The target is a TetR/AcrR family transcriptional regulator.

Target sequence: MSALNEESRQIVASLAQRVGPDADTARIAQAIVSTLQAIDAALTPIIGQQGVAALYRRSLHLCASRHPRVAHLSDRVQASLDLKALDSVLVTESEADALLFGEVMLTTFYELLTTLIGPSLTARLLRDVWTPSLSDTSAQENSP

Starting minibinder sequence: SLSVKKENGIYTVTFSDGSTVTVPESVIESFGKNADVFKALDEASEKDRKNLFSLAEKLKENGVSKELDLDEMLDKMLKTREELVKENQ

Predicted structure:
């Protein structure tokens, strides 16, 4: 049994929250891109932009090999921090396929990082990613 | 408590549990701008911190060379980690 079951539910719920009700594909793509931007902000200070891009590329490879329904999207997306390419690809998909890709990609990325650095540190580093309103706000709880 | 020391161009971060990591100046400058990252690292185990900085170092060594080299490096790290997980089951 993987420790990722609870985190996978959190990731899926966070994406659903960002997407909101009655979302079209453009809204879903925006939610996915926003989540990836938050991950980039959290990890780039530690592993660099090229490091984050490498993890994205590996995650896309795993998505393609493990999840045939998203393989075409994974192949079309260049694994870099070029979020314009991702947005352009996602807006051409159905709502269901775009959302499935987002869920699988984010879950796969989380699993990859967890495997590399352990579940506790992964959860701590990405805590604010799953709560986008808190990560954008200079809330008093984030001040010393 | 968390502290940073510079000697001969080498930065050493000492965490609250007494363990240390050596990092380049660019990492220190980034951490100074992101207090939450320092707090997350200080709360983590020594093992997880060492894994993170080892990953960062390996990604820098391969991140600017070739895409295939990065994929092969990550695949080797993942297979090694999976073997350790299987031994602990």
């Amino acid at each position: 049994m993987s420790a990722l079951n609870e985190e996978s539910r959190q990731i899926v719920a966070s994406l659903a929250q960002r997407v909101g009700p009655d979302a079209d594909t453009a809204r879903i793509a925006q939610a996915i891109v926003s989540t990836l931007q938050a991950i980039d902000a959290a990890l780039t200070p530690i592993i660099g932009q090229q490091g984050v891009a490498a993890l994205y590329r590996r995650s896309l490879h795993l998505c393609a090999s493990r999840h045939p329904r998203v393989a075409h999207l994974s192949d079309r997306v260049q694994a870099s921090l070029d979020l314009k390419a991702l947005d352009s690809v996602l807006v051409t998909e159905s709502e269901a396929d775009a959302l499935l890709f987002g869920e699988v990609m984010l879950t796969t990325f989380y699993e990859l990082l967890t495997t590399l650095i352990g579940p506790s540190l992964t959860a701590r580093l990405l805590r604010d990613v799953w709560t986008p309103s808190l990560s954008d706000t200079s809330a008093q709880e984030n001040s010393p | 408590s968390l502290s940073v020391k510079k000697e001969n161009g080498i930065y050493t971060v000492t965490f609250s549990d007494g363990s240390t990591v050596t990092v380049p100046e660019s990492v220190i400058e980034s951490f100074g701008k992101n207090a939450d990252v320092f707090k997350a690292l200080d709360e983590a185990s020594e093992k997880d911190r060492k894994n993170l900085f080892s990953l960062a170092e390996k990604l820098k060594e391969n991140g600017v060379s070739k895409e295939l080299d990065l994929d092969e490096m990550l695949d080797k790290m993942l297979k090694t980690r999976e073997e350790l997980v299987k031994e602990n089951q």

All structures and binding effects described here are computed predictions, and none has been measured.

Problem: What does R81F, in the binder's fourth helix, do to the starting sequence?

Solution: Predicted affinity falls. An aromatic ring replaces a positive charge, but neither version has a reliable placement on the target, so contacts cannot explain the loss.

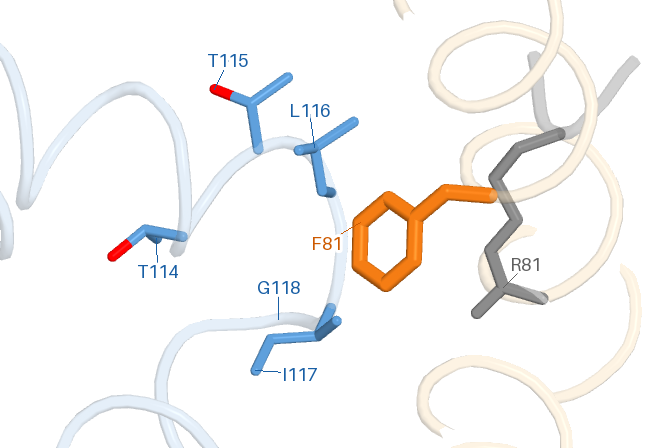
R81F is overlaid near target residues T114 to G118, with the old side chain gray, the new one orange and the target's residues blue. In every panel, a dashed line is a polar contact in that particular model; the text follows the consensus of the predictions, so the two can differ.

Problem: How does R81L fare at the same position?

Solution: It is predicted to weaken binding. Leucine, like phenylalanine, is hydrophobic, and it too leaves the binding mode unresolved.

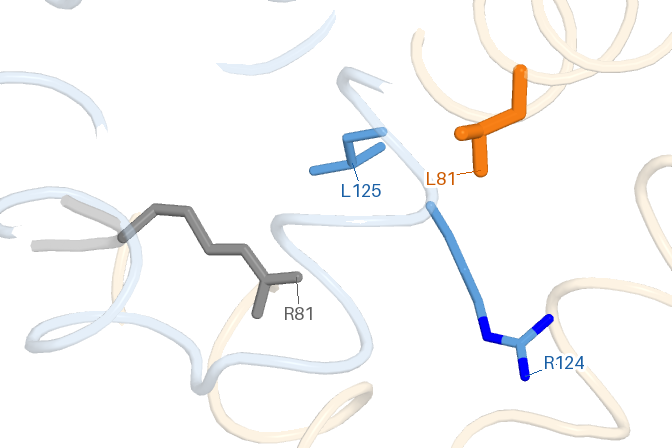
R81L is overlaid near target R124 and L125.

Problem: What follows from A56K in the third helix?

Solution: The mutation is predicted to be harmful. A methyl group gives way to a long, charged side chain, and the binder still finds no definite position.

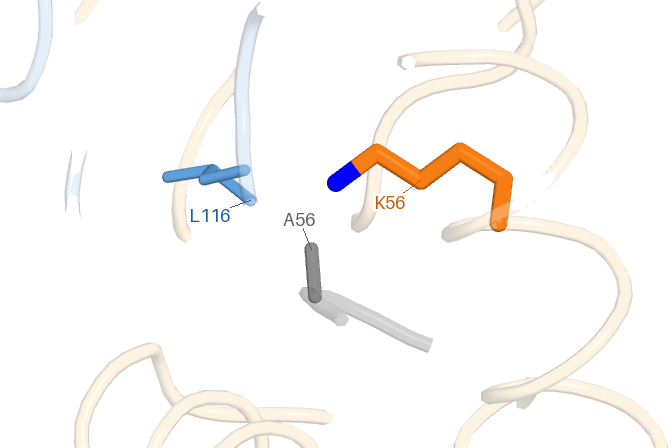
A56K is overlaid beside target L116.

Problem: What does L55Y+R81E do across the third and fourth helices?

Solution: Predicted affinity falls. The pair adds a phenol ring and reverses a charge, but the modelled complex remains uncertain and neither mutation can be singled out.

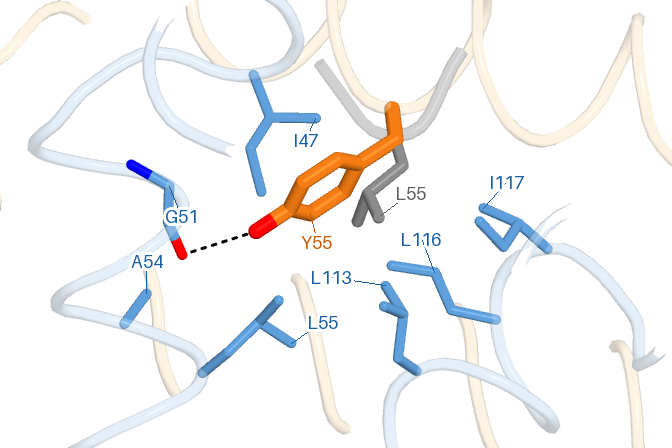
L55Y is shown with target residues including I47, L116 and I117.

Problem: How does E43K+D75Y, changing a loop and the fourth helix, compare?

Solution: Binding is predicted to weaken. Two acidic side chains are replaced, with no trustworthy interface to show why that matters. The starting design remains the parent sequence.

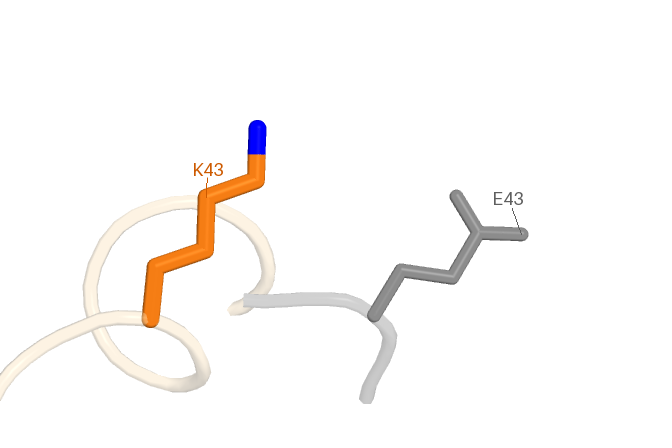
E43K is overlaid, with no target residue close enough to draw.

Problem: What happens with N51F in the third helix?

Solution: Predicted affinity rises sharply, and this design becomes the parent sequence. The binder now adopts a well-defined pose, although F51 makes no consistent contact with the target. Replacing a polar amide with an aromatic ring may stabilize the binder's own helix or packing, but that is an inference.

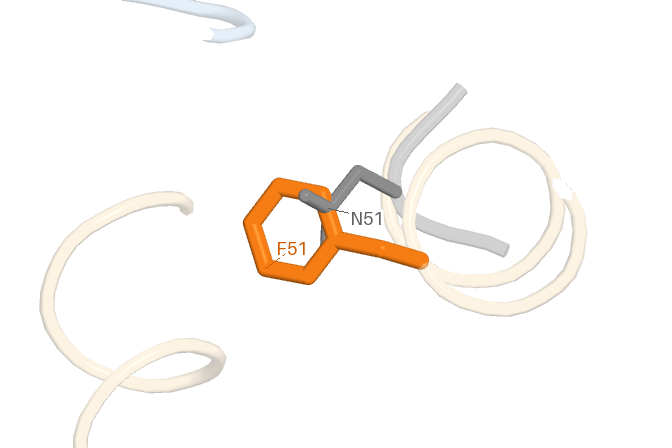
N51F is overlaid, with no target residue in range.

Problem: What is the effect of A35P in the second helix?

Solution: It is predicted to be harmless, with no clear benefit, and is not kept. Neither residue steadily touches the target. Binder A44 gains packing on target L121, while binder S30, D48 and M73 lose contact with target P45, S120 and A54, respectively.

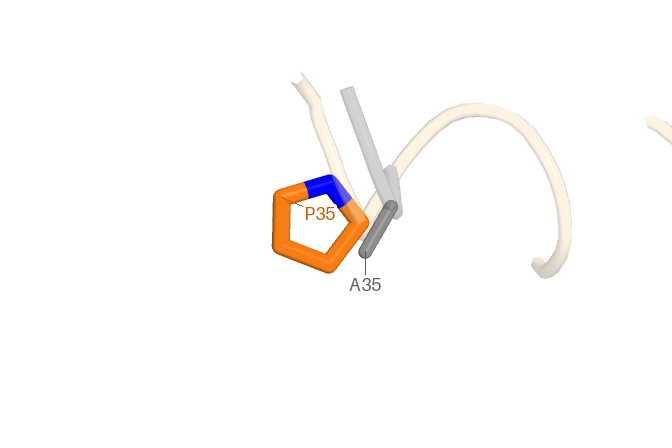
A35P is overlaid, with no target residue nearby.

Problem: How does E43K+A56Q, in a loop and the third helix, fare?

Solution: The pair is predicted to strengthen binding, and both mutations join the parent sequence. Binder A56 only grazes target I46, whereas the longer Q56 hydrogen-bonds to its backbone. Binder K43 still packs on target R124, but gives up E43's backbone hydrogen bond to it and a salt bridge with target R127. Binder L74 also gains packing on target A54, as binder S30 leaves target P45. The glutamine's bond is a plausible source of the gain, though neither mutation is tested alone.

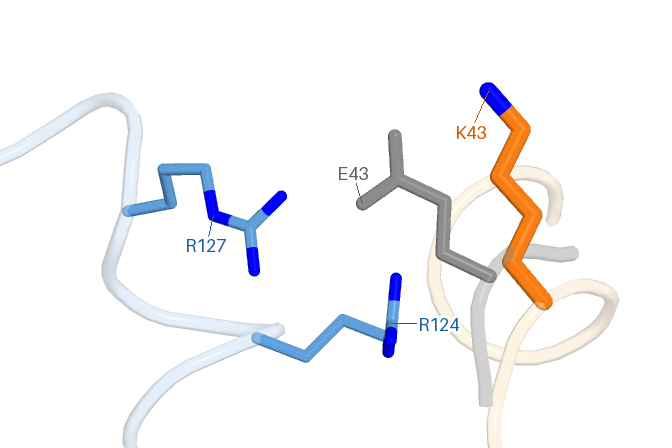
E43K is shown with target R124 and R127.

Problem: What does L70G do in the fourth helix?

Solution: Predicted affinity falls steeply. Binder L70 nestles against target A53, A54, R57, V77 and Q78, while glycine, lacking a side chain, only brushes A54 and R57. Neighboring binder residues D71 and L74 lose contacts too. New contacts at target P45 and I46 apparently cannot make up for this hydrophobic anchor.

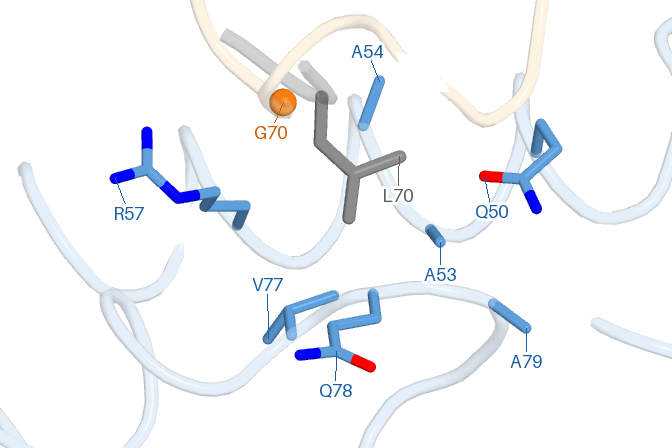
L70G is shown with target residues including A53, A54, R57, V77 and Q78.

Problem: What comes of L41K in the second helix?

Solution: It is predicted to be very harmful. Binder L41 lightly touches target L121 and L125, and with lysine the binder loses its defined pose. A charge is probably poorly tolerated beside these nonpolar side chains.

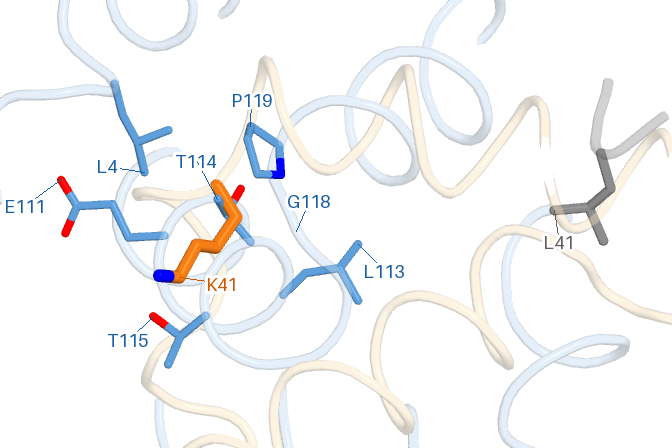
L41K is laid onto the earlier pose, with target residues including L113, T114 and T115.

Problem: How does D75Y, in the fourth helix, behave on its own?

Solution: Binding is predicted to weaken greatly. Binder D75 forms a salt bridge with target R58, which neutral tyrosine cannot reproduce, and the mutant no longer docks reliably. That charge pair likely helps position the helix.

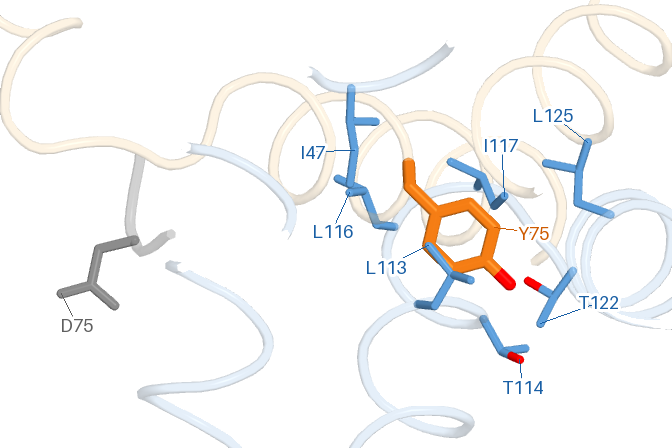
D75Y is laid onto the earlier pose, with target residues including I47, L116 and I117.

Problem: And what does R81E do by itself?

Solution: Predicted affinity drops sharply. Binder R81 lies against target L116 and hydrogen-bonds to the backbone of target T115 and L116; with glutamate, the placement becomes uncertain. Arginine can donate hydrogen bonds to backbone carbonyls, which a shorter, negative side chain would be expected to repel.

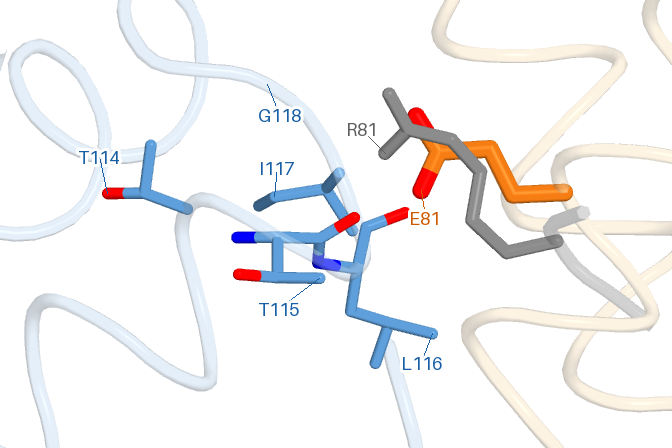
R81E is laid onto the earlier pose beside target residues T114 to G118.

Problem: What happens with L41I in the second helix?

Solution: It is predicted to be very helpful and enters the parent sequence. Isoleucine keeps leucine's light contact with target L121 and L125 and also brushes target I46. Binder F31 now packs on target I47 and binder D36 on target P45, although binder L55 eases away from target L116. Branching nearer the backbone may seat the surrounding residues better while keeping the hydrophobic character that lysine lacks.

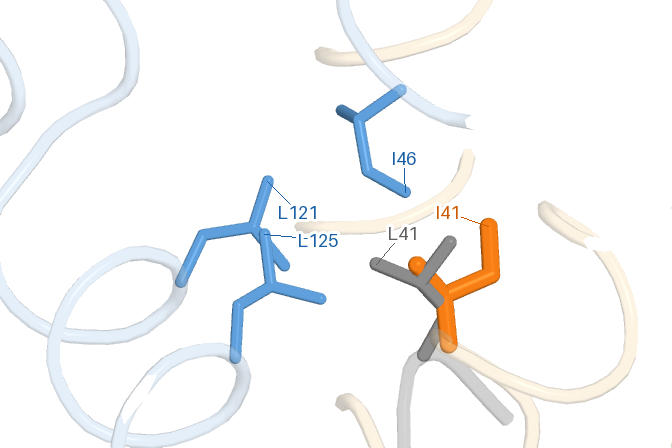
L41I is shown with target I46, L121 and L125.

Problem: What is the effect of K60F in the third helix?

Solution: Predicted affinity falls a long way. Neither side chain holds a steady contact with the target, and binder K66 loses its packing on target Q50. The cause appears indirect, and the contacts do little to explain its size.

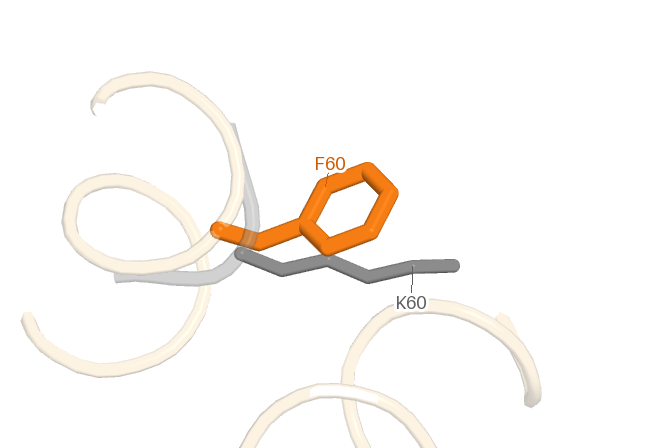
K60F is shown, with no target residue close enough to draw.

Problem: How does S54A+K60F, both in the third helix, compare with the parent sequence?

Solution: It is predicted to weaken binding severely. Neither position engages the target consistently, before or after. Binder K66 again leaves target Q50, and binder D36 and V37 come off target P45. Alanine generally favors helices, yet it brings no rescue here.

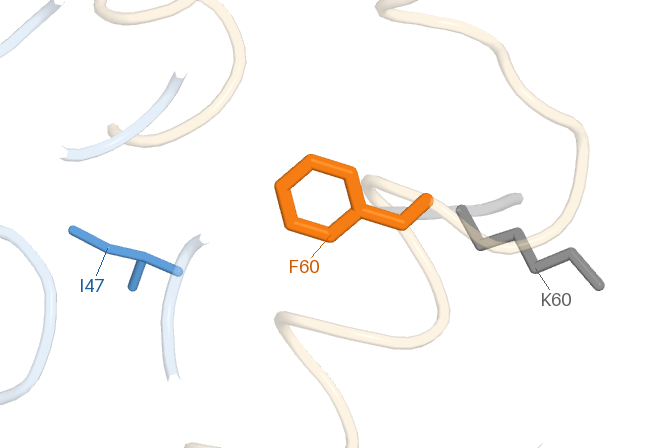
K60F is shown with target I47.

Problem: What does L55I do in the third helix?

Solution: The mutation is predicted to be highly harmful. Binder L55 only skims target L116 and I117, whereas isoleucine packs against L116. However, the pose shifts, and binder F31, D36 and K66 lose their hold on target I47, P45 and Q50, respectively. The closer local fit seems to cost the wider interface.

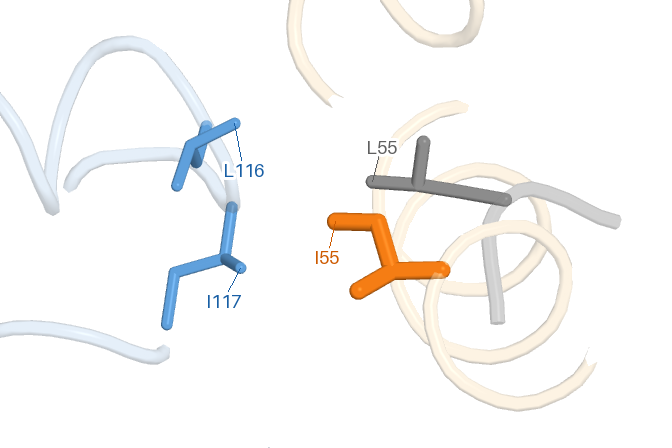
L55I is overlaid beside target L116 and I117.

Problem: What follows from Q56R, one residue along?

Solution: Predicted affinity falls heavily. Glutamine's hydrogen bond to the backbone of target I46 gives way to arginine packing on that residue. The binder moves and sheds the same F31, D36 and K66 contacts as with L55I. The smaller, neutral amide probably suits this spot better.

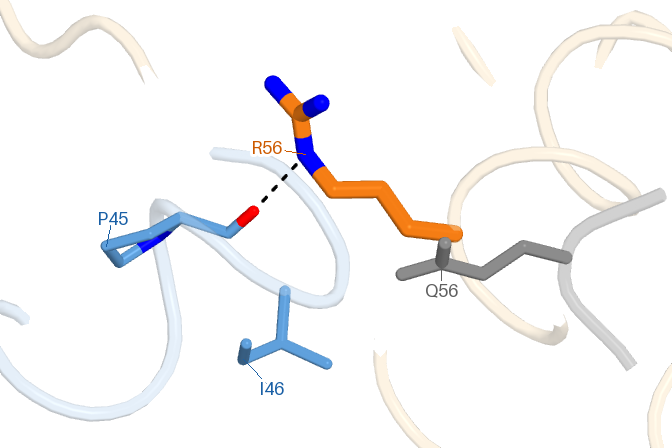
Q56R is shown with target P45 and I46.

Problem: How does K66Y fare in the loop before the fourth helix?

Solution: Binding is predicted to be much weaker. Both lysine and tyrosine rest against target Q50, but the pose changes. The rigid ring may fit less easily than a flexible chain, though the contacts alone do not show why.

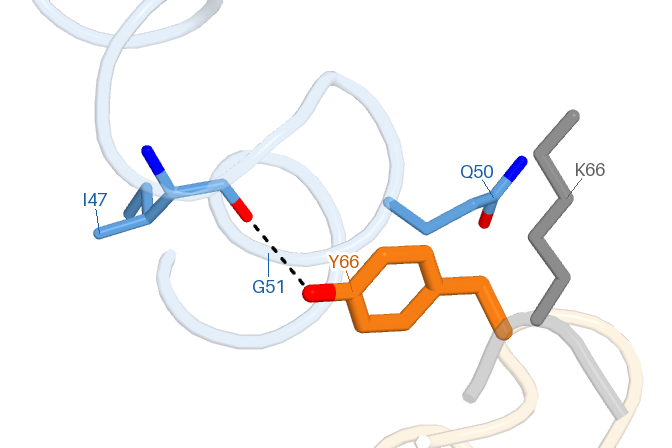
K66Y is shown with target I47, Q50 and G51.

Problem: What does K60F+L84I do across the third and fourth helices?

Solution: Predicted affinity falls. In a shifted pose, binder F60 reaches target I47, unlike the lysine it replaces, while position 84 still has no lasting contact. Binder F51 and L52 gain packing on target L121 and L125, respectively. Meanwhile binder F31 and D36 lose theirs, and binder Q56 trades its hydrogen bond for packing on target I46. The loss is milder than with K60F alone, but the added hydrophobic contacts apparently do not repay the rearrangement.

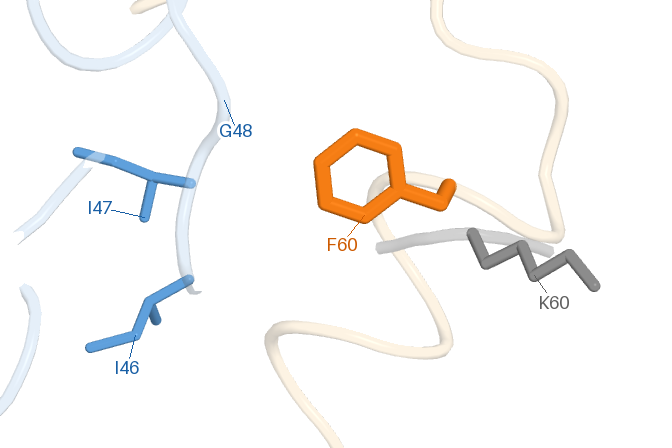
K60F is overlaid beside target I46, I47 and G48.

The best design by prediction carries L41I+E43K+N51F+A56Q, with a confidently modelled interface and far higher predicted affinity than the start.

Final sequence: SLSVKKENGIYTVTFSDGSTVTVPESVIESFGKNADVFKAIDKASEKDRKFLFSLQEKLKENGVSKELDLDEMLDKMLKTREELVKENQ

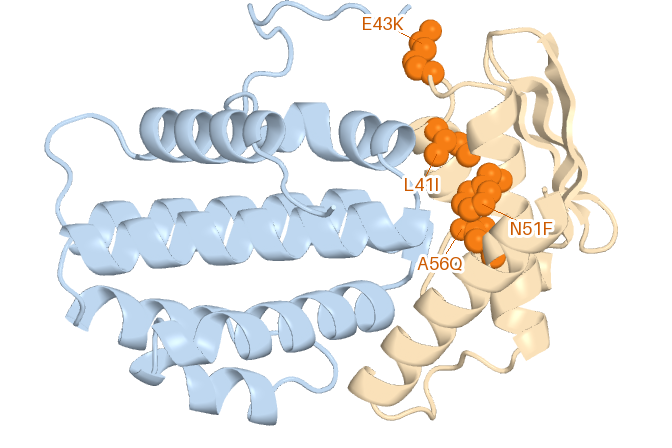
The final complex shows the target in pale blue, the binder in pale orange and the side chains changed from the start as orange spheres.

Against this target, the predictions favor a fourth helix that combines hydrophobic bulk with well-placed charges. Binder L70 covers the patch around target A53, A54 and V77, with binder L74 alongside, and binder M77 and L78 lie on target L116. Acidic binder residues D71 and D75 pair with target R58, and D71 also with target R57. Binder R81 supplies hydrogen bonds to the backbone of target T115 and L116.

Around target P45 to I47, the models favor packing from binder F31, K33, N34, D36, V37 and L52, supported by isoleucine at binder position 41 and a hydrogen-bonding glutamine at 56. Binder K43 and D48 extend the interface to target R124 and S120, and phenylalanine at binder position 51 appears to help indirectly.

The predictions argue against stripping the binder's L70 side chain, replacing D75 or R81, placing lysine at 41 or putting aromatic rings at 60 or 66. They also disfavor isoleucine at 55 and arginine at 56, which gain local packing while contacts elsewhere come apart.